Editing a minibinder against pseudoazurin

The target is pseudoazurin from Campylobacterales, possibly a single domain of it.

Target sequence: MTTKNLLALAFLAACSLAFAKDYEIKMLNKGAEGPMVFEPAFVHIQPGDTITFVATDPTHNARSVVIPAGAEKFQTPQTMMRNKGEKFTIKPNKEGVYVYECIPHTPMGMVGIFQVGKATNAAAINDGIFKQPKAKERLNKYIQQIKK

Starting binder sequence: QSLYDRLLEKMEGMSEEDAARYVRRFVARNPNPTERMQAASAYVYIMAAKGDEERGKELAQELLEQL

All structures and binding effects here are model predictions, and experiments might show something different.

What does D5→Y do in the binder's first helix, where the aspartate has no lasting contact with the target?

Result: The edit is predicted to be advantageous. Y5 lies against target T59 and R82 and hydrogen-bonds to the backbone of target M81, so the gain probably comes from a side chain long enough to reach this patch. The variant becomes the parent sequence, the design that receives further edits until a better one replaces it.

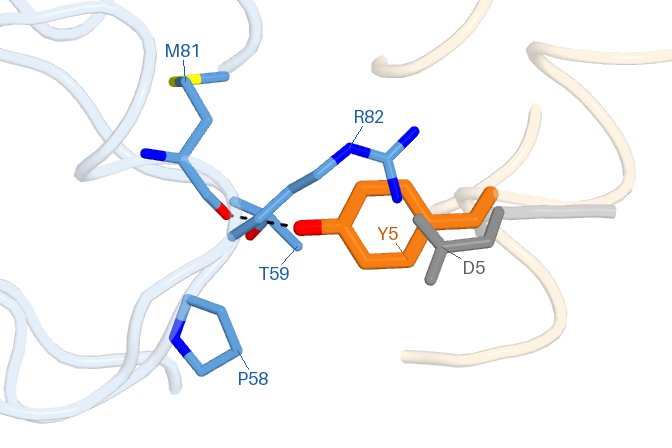
D5→Y near target T59, M81 and R82, with the old side chain gray, the new one orange and target residues blue. Dashes in these pictures mark polar contacts in a single prediction; the discussion ignores those that don't recur across predictions.

Binder K57, in helix 4, forms a salt bridge with target E101, rests against target P107 and Q132, and lies near the target's positive R63. How does K57→S fare?

Result: It is expected to reduce affinity sharply. The binder can no longer be placed reliably, likely because serine offers neither lysine's charge nor its long hydrocarbon stem.

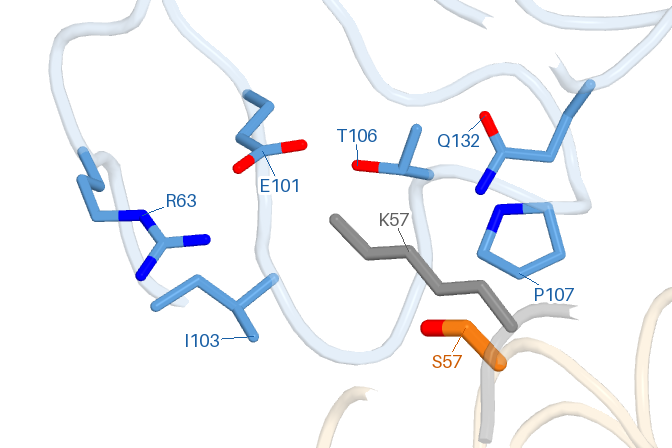
K57→S with target R63, E101, P107 and Q132.

What about E53→T, a turn earlier in helix 4, where the glutamate pairs with target R63 while sitting near the target's negative E101?

Result: This variant is inferior by the score. T53 only grazes target R63 and I103, and binder S41 loses its packing against target H105. The missing salt bridge is the likely cost.

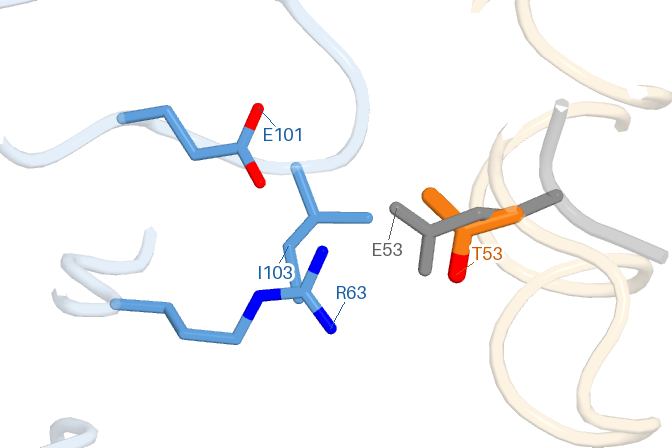
E53→T with target R63, E101 and I103.

What if E53→G removes the side chain that pairs with target R63 altogether?

Result: The edit is predicted to be very damaging. G53 makes no stable contact, and binder S41 again loses its packing against target H105. New contacts elsewhere, including a salt bridge from binder E58 to target K131, do not compensate. Besides giving up the charge pair, glycine may loosen helix 4.

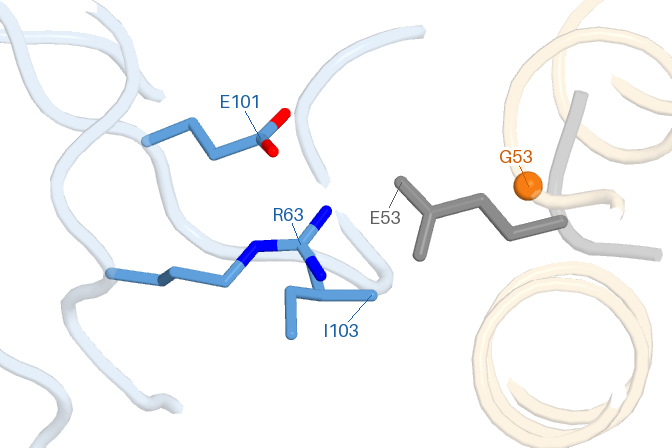
E53→G with target R63, E101 and I103.

Does Q1→M matter at the binder's N-terminus, where the glutamine has no regular partner on the target?

Result: It is predicted to be tolerated, with essentially no change, and is not kept. Methionine finds no partner either, which probably explains the indifference.

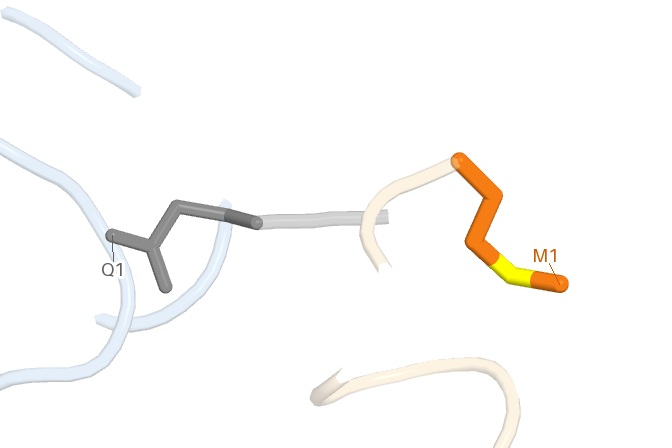
Q1→M, with the old binder overlaid on the new pose and no target residue near enough to draw.

Binder L64, late in helix 4, leans on target P107 and M108. What follows from L64→S?

Result: The edit is expected to hurt. S64 just brushes target P107 and no longer reaches M108, although binder E53 picks up target I103. A small polar side chain seems a poor cover for this hydrophobic patch.

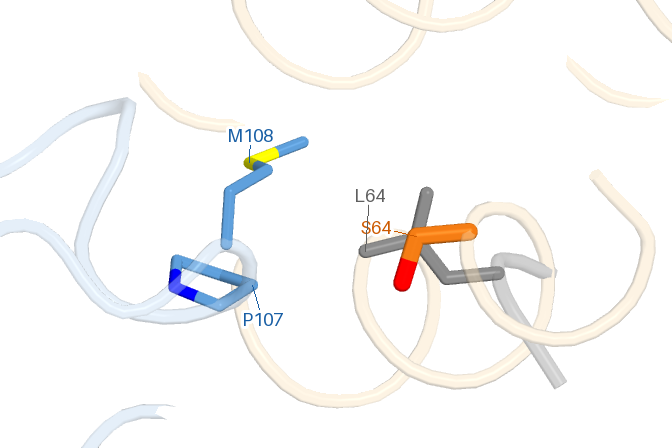
L64→S with target P107 and M108.

How does S41→H fare in helix 3, where the serine sits against target P104 and H105?

Result: By the score, the variant is far inferior, and no dependable binding arrangement emerges. The imidazole ring is probably too bulky for a spot where the helix passes so close to the target.

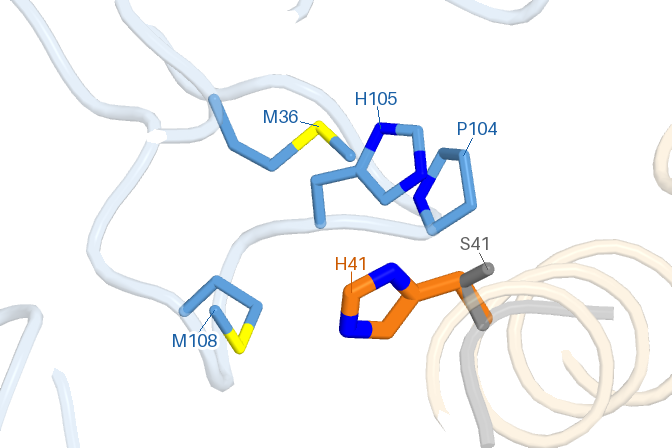
S41→H with target M36, P104, H105 and M108.

What happens when K57→E reverses the charge of the lysine that pairs with target E101, near target R63?

Result: A large reduction in affinity is expected, and the binder's position becomes uncertain. Repulsion from target E101 plausibly outweighs any attraction to R63.

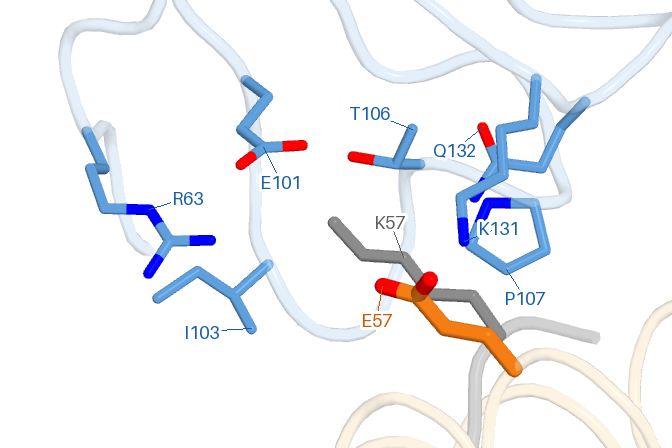
K57→E with target R63, E101, P107 and Q132.

And S41→G, which strips away the side chain lying against target P104 and H105?

Result: This edit is expected to enhance affinity, and it joins Y5 in the parent sequence. G41 only skims target P104, H105 and M108, but binder Y5 gains packing against target M81, and binder E53 against target I103. Although glycine usually costs helix stability, here it may let the binder settle closer, which also fits the histidine result.

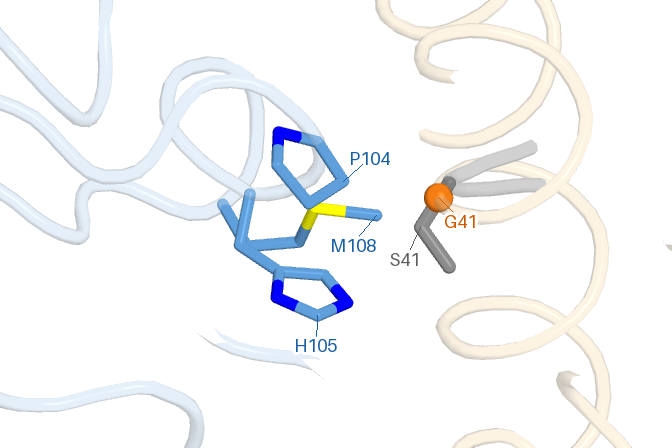
S41→G with target P104, H105 and M108.

What does K57→N do, putting a neutral amide where lysine engages target E101, P107 and Q132?

Result: It is predicted to be highly damaging. N57 keeps target P107 but loses the salt bridge and Q132, while binder E53 slips off target I103. Polarity alone apparently cannot replace lysine's charge and length.

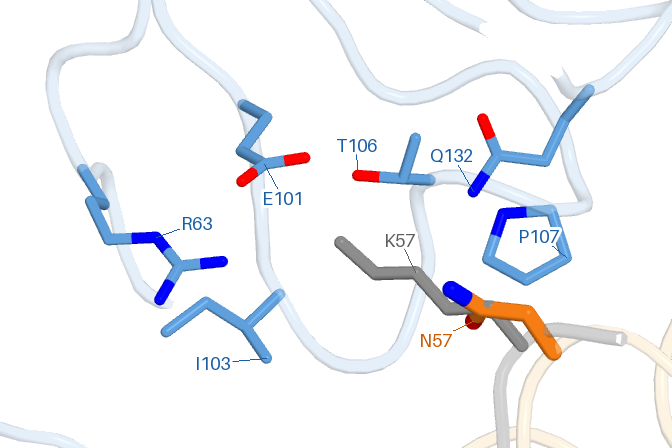
K57→N with target E101, I103, P107 and Q132.

Binder E53 now touches target I103 as well as pairing with target R63 near E101. What comes of reversing its charge with E53→K?

Result: The variant is inferior by the score. K53 forms a salt bridge with target E101, but it sits near the positive R63 and gives up I103. Since binder K57 already pairs with target E101, a partner for R63 is probably worth more.

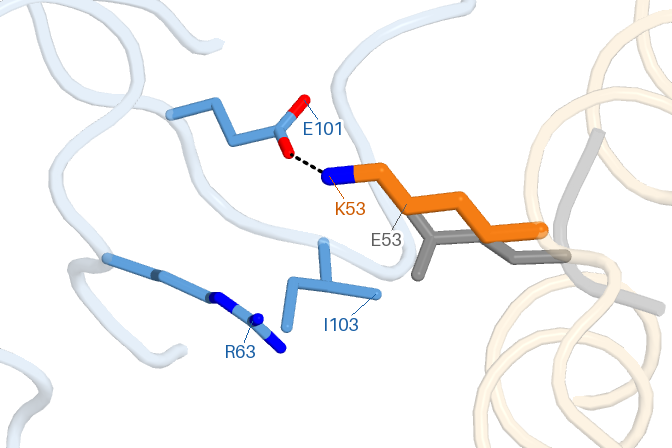
E53→K with target R63, E101 and I103.

How does E53→P compare, with a rigid ring replacing the glutamate that meets target R63 and I103?

Result: Proline is expected to reduce affinity. It makes only glancing contact with target R63. Loss of that salt bridge, common to all the replacements here, is the simplest explanation.

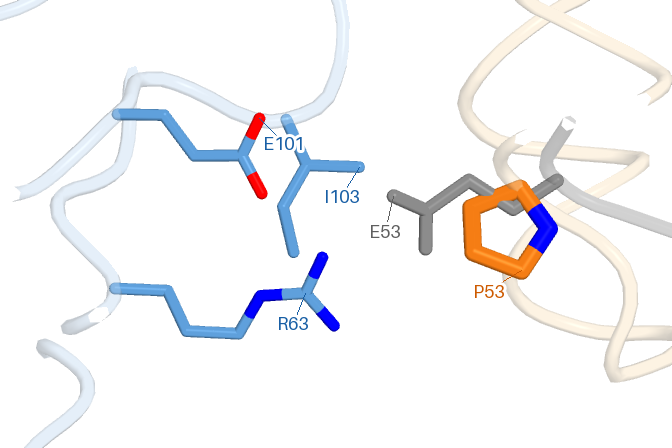
E53→P with target R63, E101 and I103.

Near the end of helix 4, binder E65 scarcely reaches target P133. Does E65→L make a difference?

Result: The variant is about level by the score, and the parent sequence stays. L65 holds no lasting contact, and binder E53 loses target I103. Position 65 seems too peripheral for added hydrophobicity to count.

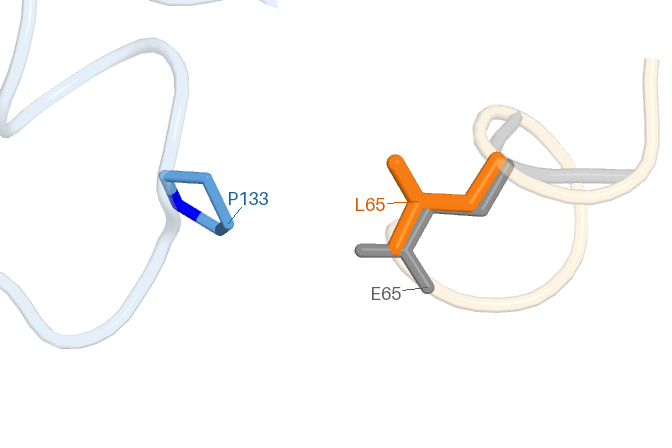
E65→L with target P133.

What is the effect of A60→L, enlarging a helix 4 alanine that rests on target P107?

Result: It is expected to hurt badly. L60 touches target P107 and M108, and binder Y4 gains target M81. However, binder Y5, M37 and K57 lose target T59, P35 and Q132, respectively. The leucine may act as a wedge that shifts the whole binder.

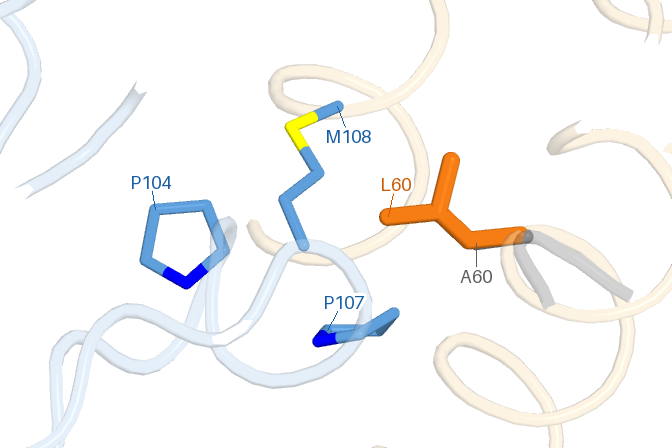
A60→L with target P104, P107 and M108.

What about K57→P, placing proline within helix 4 where lysine meets target E101, P107 and Q132?

Result: The edit is predicted to be severely damaging, leaving no trustworthy pose. Proline cannot form the salt bridge, and without a backbone amide hydrogen it may also distort the helix.

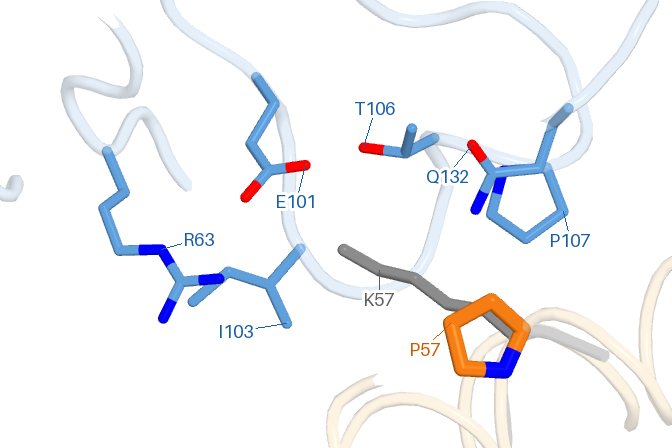
K57→P with target R63, E101, P107 and Q132.

Binder Y45, in helix 3, hydrogen-bonds to target Q78 and lies against target M81. What does Y45→M bring?

Result: The variant is superior by the score and becomes the parent sequence. M45 gives up the hydrogen bond but contacts target M81, I103 and P104, and binder V44 now reaches I103 too. A flexible nonpolar chain probably fits this hydrophobic surface better than a rigid ring.

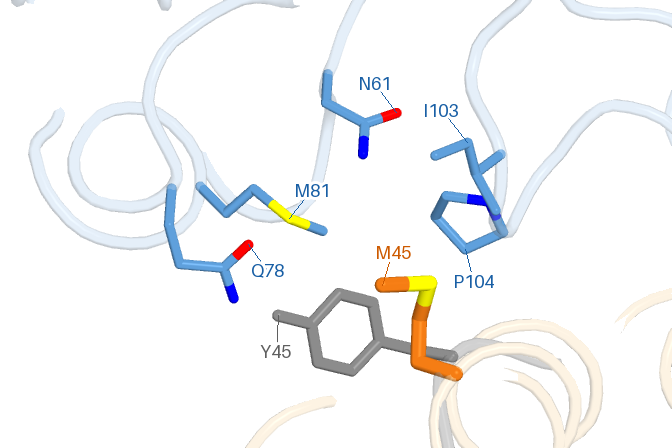
Y45→M with target Q78, M81, I103 and P104.

Further along helix 3, binder A48 has no consistent contact with the target. How does A48→Y turn out?

Result: It is expected neither to help nor to hurt, and is not carried forward. Y48 reaches target I103 while binder E53 loses it, so one contact may simply replace another.

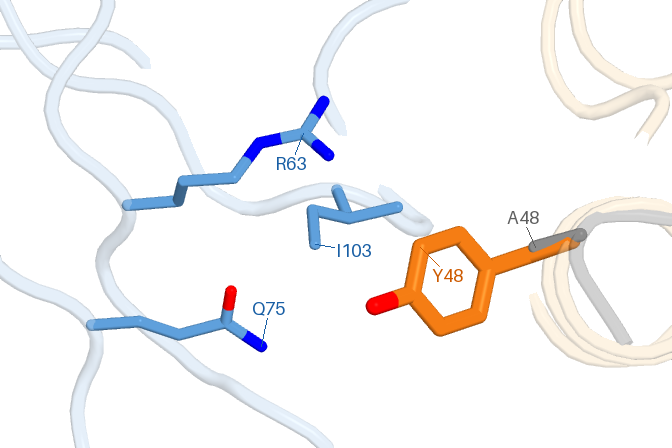
A48→Y with target R63, Q75 and I103.

What if V44→A trims the helix 3 valine that nestles against target I103 and P104?

Result: The edit is expected to reduce affinity greatly. A44 retains only target P104, and binder M37 loses target M36. Valine's branched side chain likely fills central space and helps seat the helix.

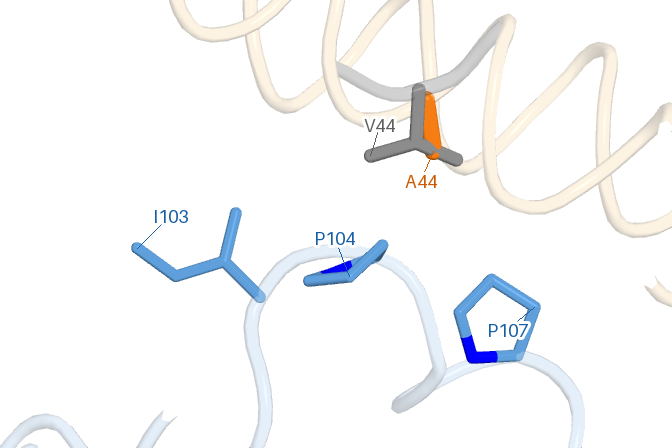
V44→A with target I103, P104 and P107.

Binder Y5 now lies against target M81 and R82 and hydrogen-bonds to their backbone. What does Y5→E do?

Result: It is predicted to be tolerated, with no clear change, so the parent sequence keeps tyrosine. E5 retains only the contact with target R82. Reaching that residue may matter more than the ring or its hydrogen bonds, though the contacts do not fully explain the tie.

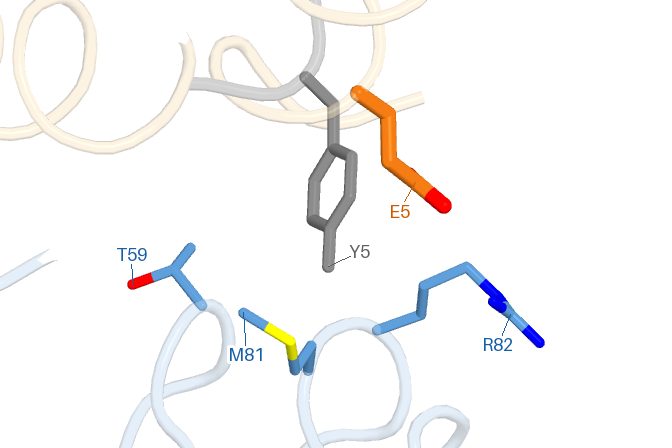
Y5→E with target T59, M81 and R82.

The best design overall is D5→Y/S41→G/Y45→M. It is far superior to the start by the score, and its interface is predicted with confidence.

Final binder sequence: QSLYYRLLEKMEGMSEEDAARYVRRFVARNPNPTERMQAAGAYVMIMAAKGDEERGKELAQELLEQL

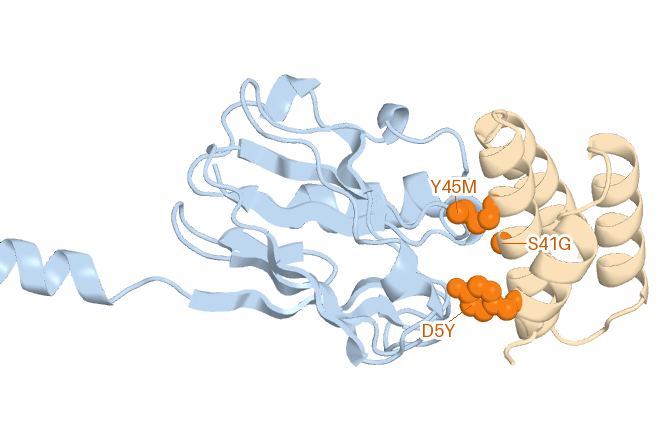
The final complex, with the target pale blue, the binder pale orange and the side chains that differ from the start as orange spheres.

What does this target want from a binder? The predictions favor closely fitted nonpolar cover for target M81, I103, P104, P107 and M108, supplied by binder V44, M45 and L64. They favor small residues where the helices come close, with glycine at binder position 41 and alanine at 60. At binder position 5, a side chain that reaches target R82 is preferred, and tyrosine and glutamate do about equally well. Binder Y4, M37, E54 and Q61 also touch the target, but their preferences are untested.

The predictions also favor two matched charges, binder E53 for target R63 and, especially, binder K57 for target E101. They argue against removing or reversing either charge, adding bulk at binder positions 41 or 60, or shrinking 44 or 64. The edits tried at the binder's peripheral positions 1, 48 and 65 make little predicted difference.